# Side-chain replacements in a nanobody against a winged helix-turn-helix protein

The target was a winged helix-turn-helix domain-containing protein from *Alicyclobacillus tolerans*.

Target sequence: MIESYTLSLGDDCILDVVGETLIKDGISIRLSRIQCRILHYMAEHLGQPVTNEELMQYVWGNESTVTKRELYVYINRIRKRLEQDYRHPQYLFSLRGLGYVLYPRAIKEAH

Starting nanobody, numbered sequentially along the chain: QVQLVESGGGLVQPGGSLRLSCAASGSTSDIVIMGWYRQAPGEQRESVASMPDPVNTEYADSVKGRFTISRDNAKNTVALQMNSLKPEDTAVYYCHALTDRNLILTDYWGQGTQVTVSS

All structures and outcomes described here were computed, and none was measured by experiment.

## Trial 1: Asp100Gly

Asp100Gly, in CDR3 of the nanobody, was predicted to destabilize the complex. In the parent sequence (the best design so far, here the starting one), Asp100 formed a salt bridge with Arg77 on a target helix. Glycine offered no charge and made the loop more flexible, and the variant could not be placed reliably on the target. The lost charge pair was a likely cause, and Asp100 was kept.

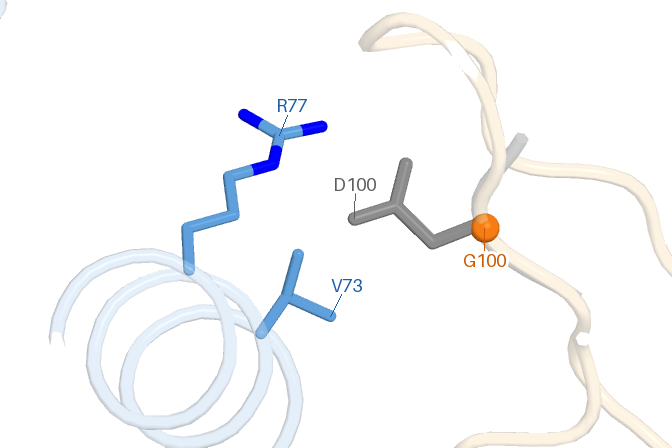
Asp100Gly laid onto the parent's pose near target Val73 and Arg77, with the old side chain in gray, the new residue in orange and target residues in blue. Throughout, dashed lines are the polar contacts of just the one model drawn; a bond that most other predictions lack is treated as absent in the text.

## Trial 2: Val55Gln + Asp100Tyr

Val55Gln + Asp100Tyr underperformed in silico and was discarded. Val55, in CDR2, had rested against target Ser94 and Leu95, on a strand, and Arg96, in the adjoining loop. Glutamine made this small hydrophobic side chain longer and polar, while tyrosine removed the charge facing target Arg77. No dependable binding mode emerged, and the two effects could not be separated.

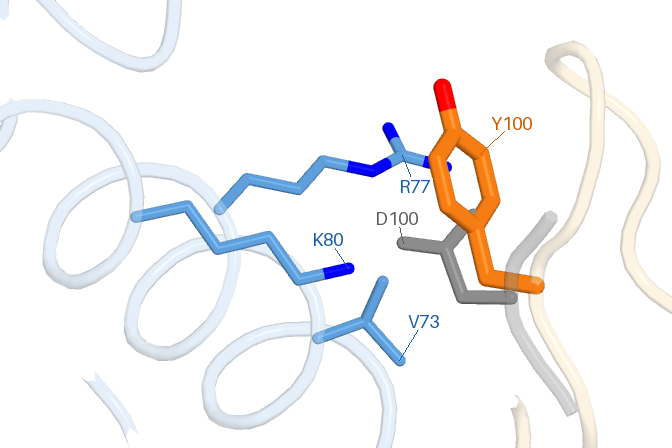
Asp100Tyr laid onto the parent's pose, with target Val73, Arg77 and Lys80.

## Trial 3: Pro52Gly

Pro52Gly, in CDR2, was predicted to stabilize the complex. Pro52 had lain against Tyr72 on the target helix and hydrogen-bonded to it through the backbone. Glycine only grazed that tyrosine, but its neighbors compensated: nanobody Asp53 gained a backbone hydrogen bond to Tyr72, and Asn56 moved into contact with it. Removing the rigid proline ring may have let the loop settle differently around the tyrosine. This variant became the parent sequence.

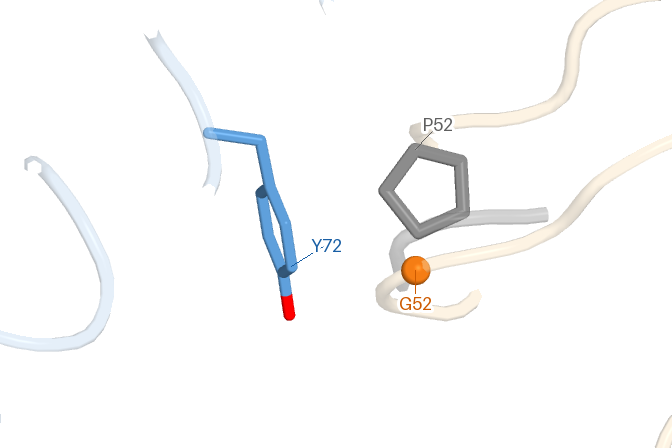
Pro52Gly beside target Tyr72.

## Trial 4: Asn56Leu

The CDR2 replacement Asn56Leu was predicted to be very harmful. Asn56 sat against target Tyr72, and in the starting design it had hydrogen-bonded to target Ser94. Leucine is similar in size but has no polar group, and the variant's position on the target was uncertain. The site appeared to favor an amide over a purely greasy contact, so Asn56 stayed.

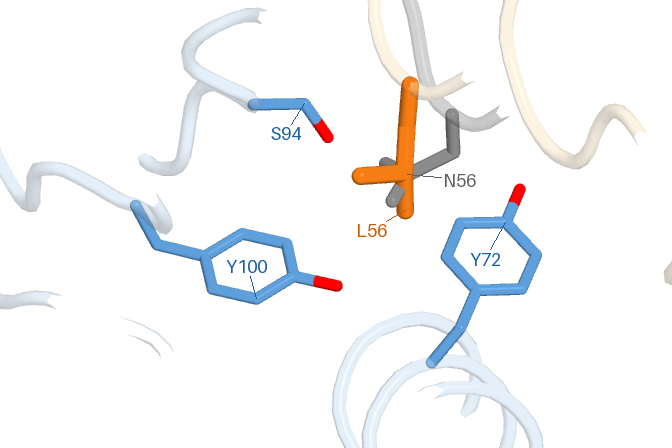
Asn56Leu with target Tyr72, Ser94 and Tyr100.

## Trial 5: Val55Met + Glu58Tyr

Val55Met + Glu58Tyr underperformed by a wide margin in silico. In the parent's CDR2, Val55 contacted target Ser94 and Arg96, while Glu58 just reached Lys68 on the target helix. Methionine preserved hydrophobicity but was longer and unbranched, and tyrosine removed a negative charge near the lysine. Either could have explained the lack of a well-defined complex, and neither was retained.

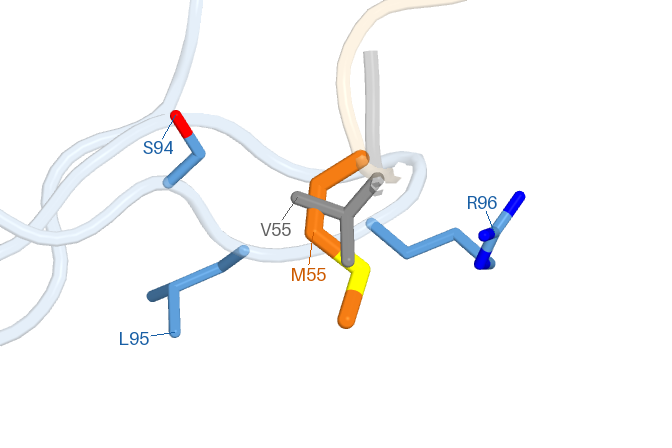
Val55Met with target Ser94, Leu95 and Arg96.

## Trial 6: Leu98Arg

Leu98Arg, in CDR3, was predicted to destabilize the complex severely and was rejected. Leu98 had made only glancing contact with Arg69 and Val73 on the target helix. The arginine variant found no reliable placement, plausibly because it brought a positive charge between another arginine and a hydrophobic valine.

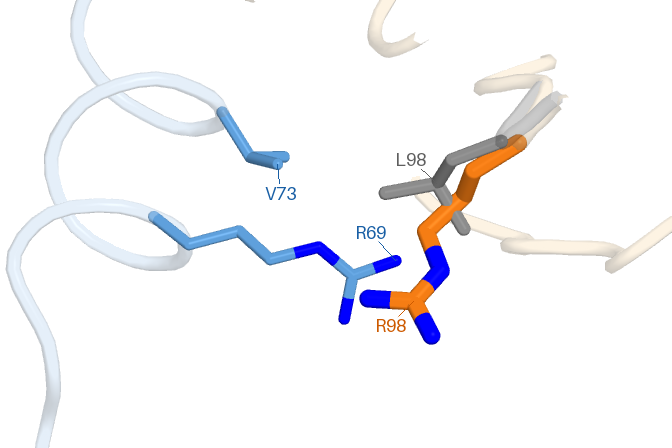
Leu98Arg laid onto the parent's pose near target Arg69 and Val73.

## Trial 7: Ser29Asn + Leu98Tyr

Ser29Asn + Leu98Tyr was predicted to be harmless but brought no clear benefit. In CDR1, the backbone hydrogen bond from Ser29 to target Tyr86 gave way to a hydrogen bond from Asn29 to Arg87, in the same target loop. In CDR3, Tyr98 pressed more fully against target Arg69 and Val73 than leucine had. The added contact did not improve the pair as a whole, and the parent sequence was unchanged.

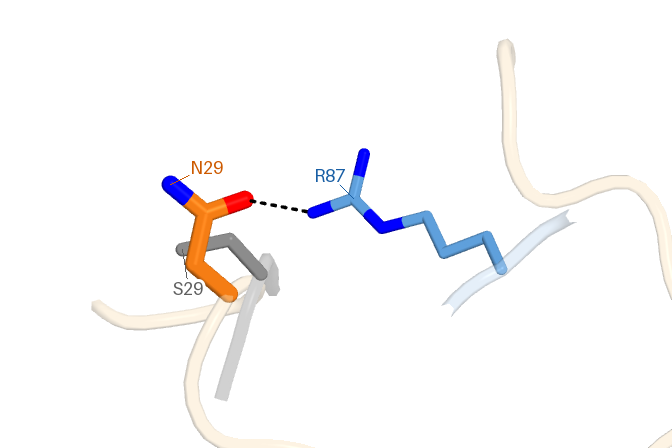
Ser29Asn beside target Arg87.

## Trial 8: Ile33Leu + Asp53Asn

Although chemically conservative, Ile33Leu + Asp53Asn was predicted to be very harmful. Ile33, in CDR1, had lain against target Arg69 and Tyr72. Asp53, in CDR2, had contacted Tyr72, bonded to it through the backbone, and formed a salt bridge with target Arg79 and a hydrogen bond with Ser94. Asparagine removed the charge, and leucine shifted the side-chain branch. The variant lacked a trustworthy binding mode and was dropped. The lost salt bridge was an obvious suspect, but the leucine could also have contributed.

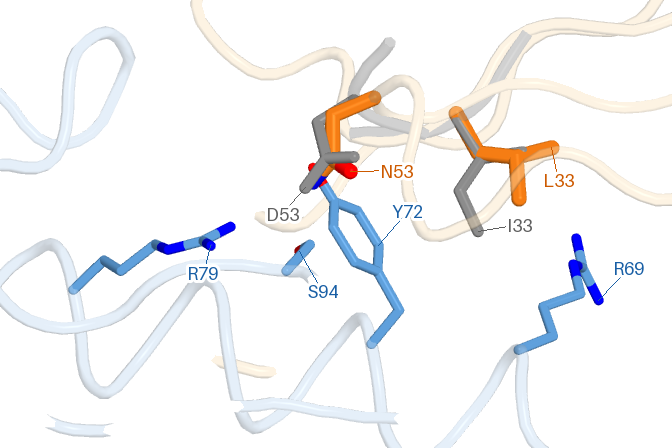
Ile33Leu + Asp53Asn laid onto the parent's pose, with target Arg69, Tyr72, Arg79 and Ser94.

## Trial 9: Glu58Tyr

On its own, Glu58Tyr strongly underperformed in silico, and no clear placement was found. This replacement was therefore sufficient for a large loss, leaving the effect of Val55Met in trial 5 unknown. The slight contact between nanobody Glu58 and target Lys68 hardly explained the result. Longer-range attraction to the basic helix may have mattered, or the ring may have fitted poorly. Glu58 was kept.

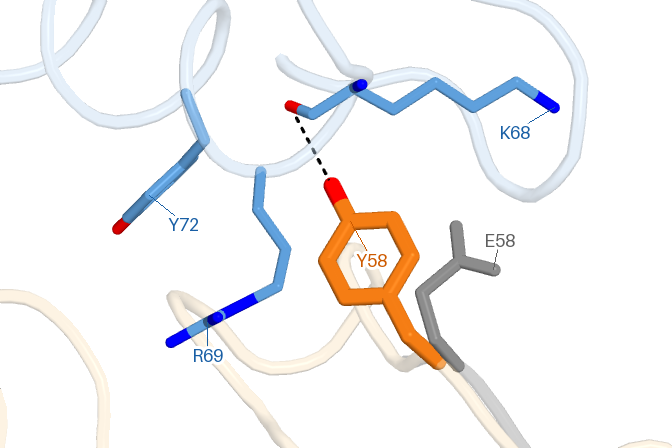
Glu58Tyr with target Lys68, Arg69 and Tyr72.

## Trial 10: Gly52Phe + Pro54Glu

Gly52Phe + Pro54Glu was predicted to stabilize the complex greatly. Where Gly52 had only brushed target Tyr72, Phe52 lay against Lys68, Arg69 and Tyr72 and regained the backbone hydrogen bond to the tyrosine. An aromatic ring suits such a patch, since it can meet both another ring and the long aliphatic stems of basic residues. Glu54 lost the backbone hydrogen bond that Pro54 had made to target Arg96 and kept only a marginal contact.

Elsewhere in CDR2, Val55 regained contact with target Leu95, while Asp53 and Asn56 gave up the Tyr72 interactions acquired in trial 3. The contacts pointed toward the phenylalanine, but neither replacement was tested alone. Both entered the parent sequence.

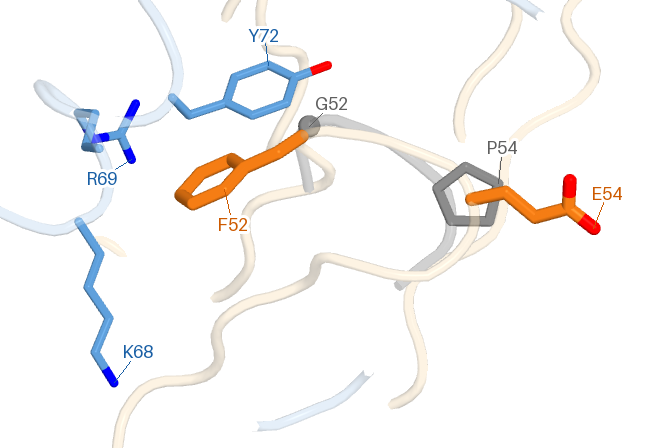
Gly52Phe + Pro54Glu with target Lys68, Arg69 and Tyr72.

## Trial 11: Leu98Phe

Leu98Phe underperformed the new parent sequence in silico. Leucine had only skimmed target Val73, whereas phenylalanine leaned on both Arg69 and Val73. Nanobody Glu58 also gained a salt bridge with target Lys68, but Ser29 lost its backbone hydrogen bond to target Tyr86. The ring may have shifted the whole nanobody slightly, though the contacts did not clearly explain the loss. As in trial 7, fuller packing here came with no gain, and Leu98 remained.

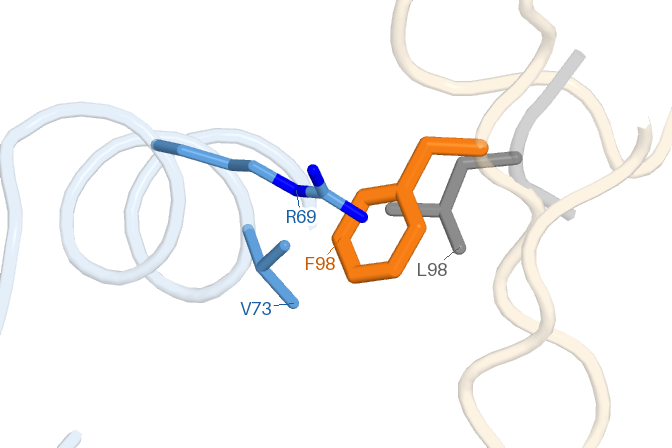
Leu98Phe with target Arg69 and Val73.

## Trial 12: Phe52Leu + Asp100Leu

A large destabilization was predicted for Phe52Leu + Asp100Leu, which was discarded. The first replacement removed the flat ring lying against target Lys68, Arg69 and Tyr72, and the second removed the charge paired with target Arg77. The binding mode became uncertain. Because replacing nanobody Asp100 had already been harmful alone, the loss could not be assigned to position 52.

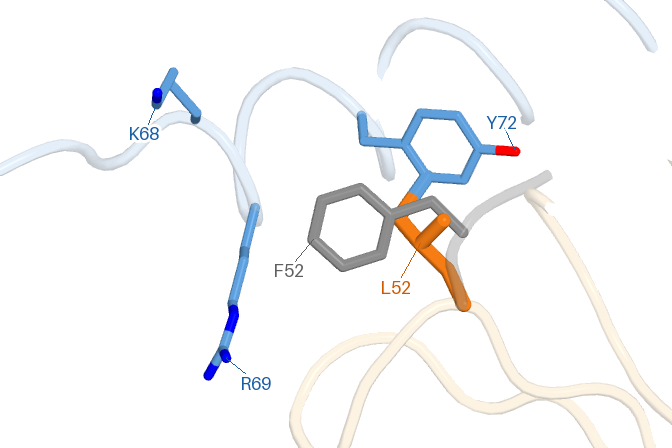
Phe52Leu with target Lys68, Arg69 and Tyr72.

## Trial 13: Asp53Trp + Asn56Gly

Asp53Trp + Asn56Gly fell far below the parent sequence in silico. Asp53 had contacted target Tyr72 while bonding with Arg79 and Ser94, and Asn56 now hydrogen-bonded to Tyr100 on a target strand. Tryptophan put a bulky, neutral ring into this polar network, and glycine deleted the amide. These changes together probably explained why no reliable complex was obtained, and neither was carried forward.

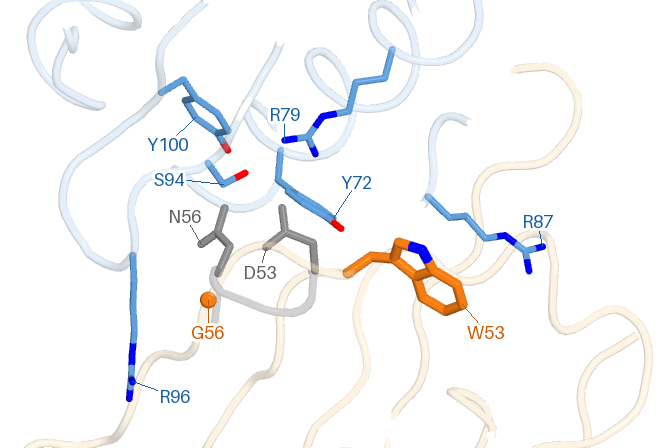
Asp53Trp + Asn56Gly with target Tyr72, Arg79, Arg87, Ser94, Arg96 and Tyr100.

## Trial 14: Leu103Asn

Leu103Asn, in CDR3, was predicted to be harmless. Both side chains rested against target Arg77, suggesting that this contact did not require a hydrophobic residue. The same two amino acids had been far from interchangeable at nanobody position 56. With no clear gain, Leu103 was retained.

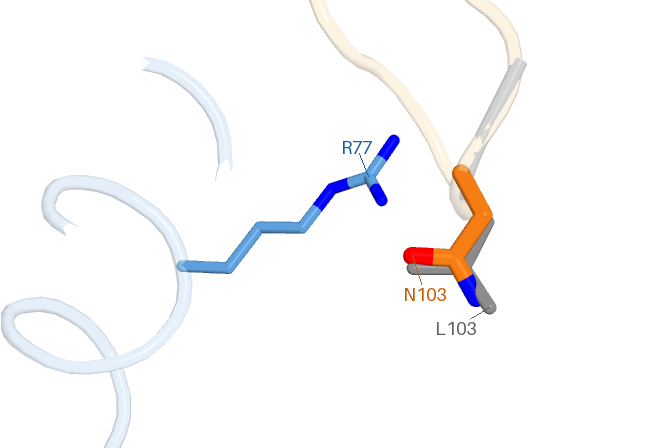
Leu103Asn beside target Arg77.

## Trial 15: Ser50Arg + Val55Ile

Ser50Arg + Val55Ile was predicted to destabilize the complex greatly. Ser50, in CDR2, had hydrogen-bonded to target Arg69, so arginine replaced a small polar partner with a large, like-charged one. Isoleucine added a single carbon where Val55 met target Ser94, Leu95 and Arg96. The variant could not be positioned with confidence and was rejected. Repulsion seemed the likelier cause, although crowding at position 55 was not excluded.

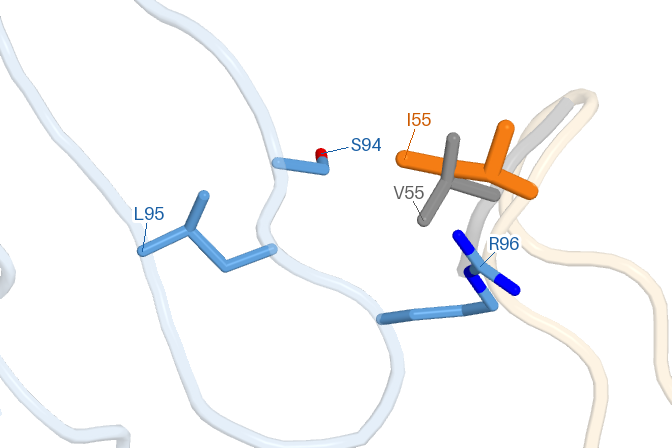
Val55Ile with target Ser94, Leu95 and Arg96.

## Trial 16: Ser50Arg + Leu98Met

Ser50Arg + Leu98Met was likewise predicted to be very harmful, with no dependable binding mode. Methionine was a mild change at a residue that only grazed target Val73, while arginine again displaced the serine bonded to target Arg69. Large losses in both pairs containing Ser50Arg strengthened the case against it without isolating its effect. The parent sequence stood.

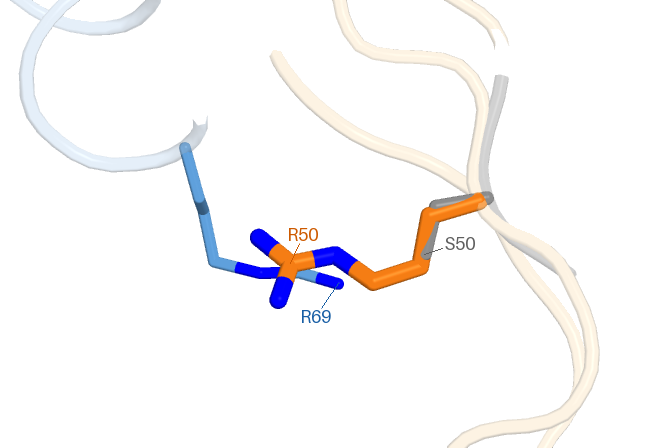
Ser50Arg laid onto the parent's pose beside target Arg69.

## Trial 17: Ile31Val

Ile31Val, in CDR1, performed about as well as the parent sequence in silico and was not adopted. Neither residue made persistent contact with the target, so removing one carbon presumably left the interface undisturbed.

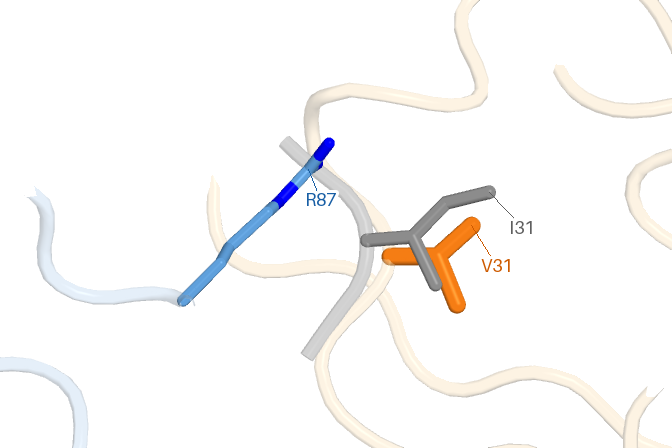
Ile31Val with target Arg87.

## Trial 18: Val55Gly + Leu103Gly

Val55Gly + Leu103Gly underperformed severely in silico and was set aside. The glycines removed the side chains that met target Ser94, Leu95 and Arg96 from CDR2 and target Arg77 from CDR3, and no well-defined complex remained. Lost packing and looser loops could both have contributed. The tolerance of position 103 for asparagine did not establish that it could do without a side chain.

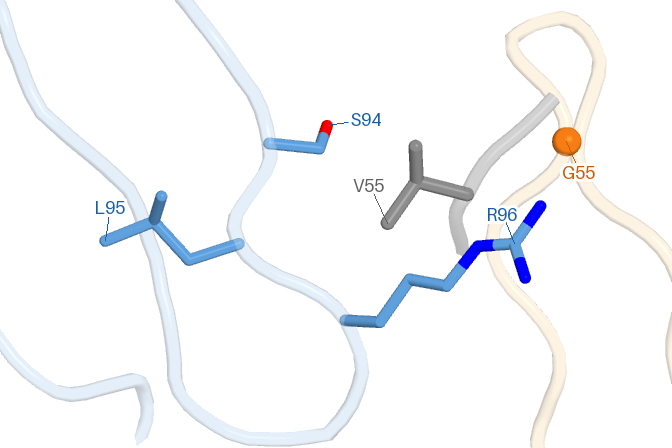
Val55Gly with target Ser94, Leu95 and Arg96.

## Trial 19: Asp53Gly + Leu103Met

Asp53Gly + Leu103Met was predicted to be strongly harmful and was not kept. Met103 preserved the contact with target Arg77, but Gly53 lost the salt bridge to target Arg79 and the hydrogen bond to Ser94, and only brushed Tyr72. Nanobody Val32 and Ile33 also lost their packing against that tyrosine, and Phe52 lost its backbone hydrogen bond to it. This spread suggested that Asp53 helped hold both CDR1 and CDR2 against Tyr72, although it was never replaced alone.

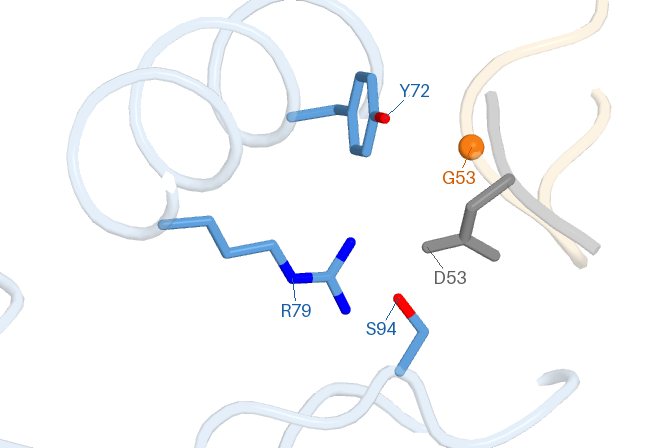
Asp53Gly with target Tyr72, Arg79 and Ser94.

## The resulting design and what the target favored

The best design came from trial 10 and differed from the start by Pro52Phe + Pro54Glu. It far outperformed the starting nanobody in silico, although its predicted interface was only moderately confident.

Final nanobody sequence: QVQLVESGGGLVQPGGSLRLSCAASGSTSDIVIMGWYRQAPGEQRESVASMFDEVNTEYADSVKGRFTISRDNAKNTVALQMNSLKPEDTAVYYCHALTDRNLILTDYWGQGTQVTVSS

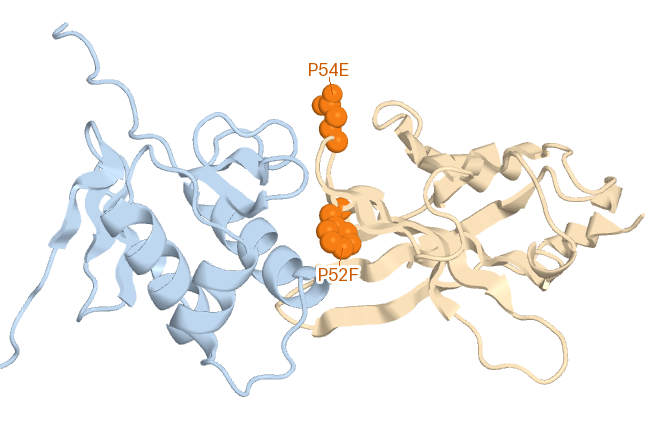
The whole final complex, with the target in pale blue, the nanobody in pale orange and the side chains that differ from the start as orange spheres.

The modelled interface centered on target Tyr72, surrounded by nanobody Val32, Ile33, Phe52 and Asp53. The predictions favored hydrophobic side chains at positions 32 and 33, as in the starting design, and an aromatic ring at 52, reaching target Lys68 and Arg69, in combination with Glu54. Along the target's Ser94 to Arg96 stretch, the compact Val55 was never bettered, though it was only replaced in pairs. In CDR3, Leu105 covered target Val73, and position 103 accepted leucine or asparagine against target Arg77. The backbones of nanobody Thr28 and Ser29 secured the edge at target Arg87 and Tyr86.

Around this core, the basic target surface favored acidic and small polar partners: nanobody Asp53 for Arg79 and Ser94, Asp100 for Arg77, Glu58 near Lys68, Ser50 for Arg69, and Asn56 for target Tyr100. Every variant that removed one of those acids fared worse. The predictions also argued against placing arginine near target Arg69, exchanging the amide at nanobody position 56 for leucine, or adding an aromatic ring at 98 merely to increase contact.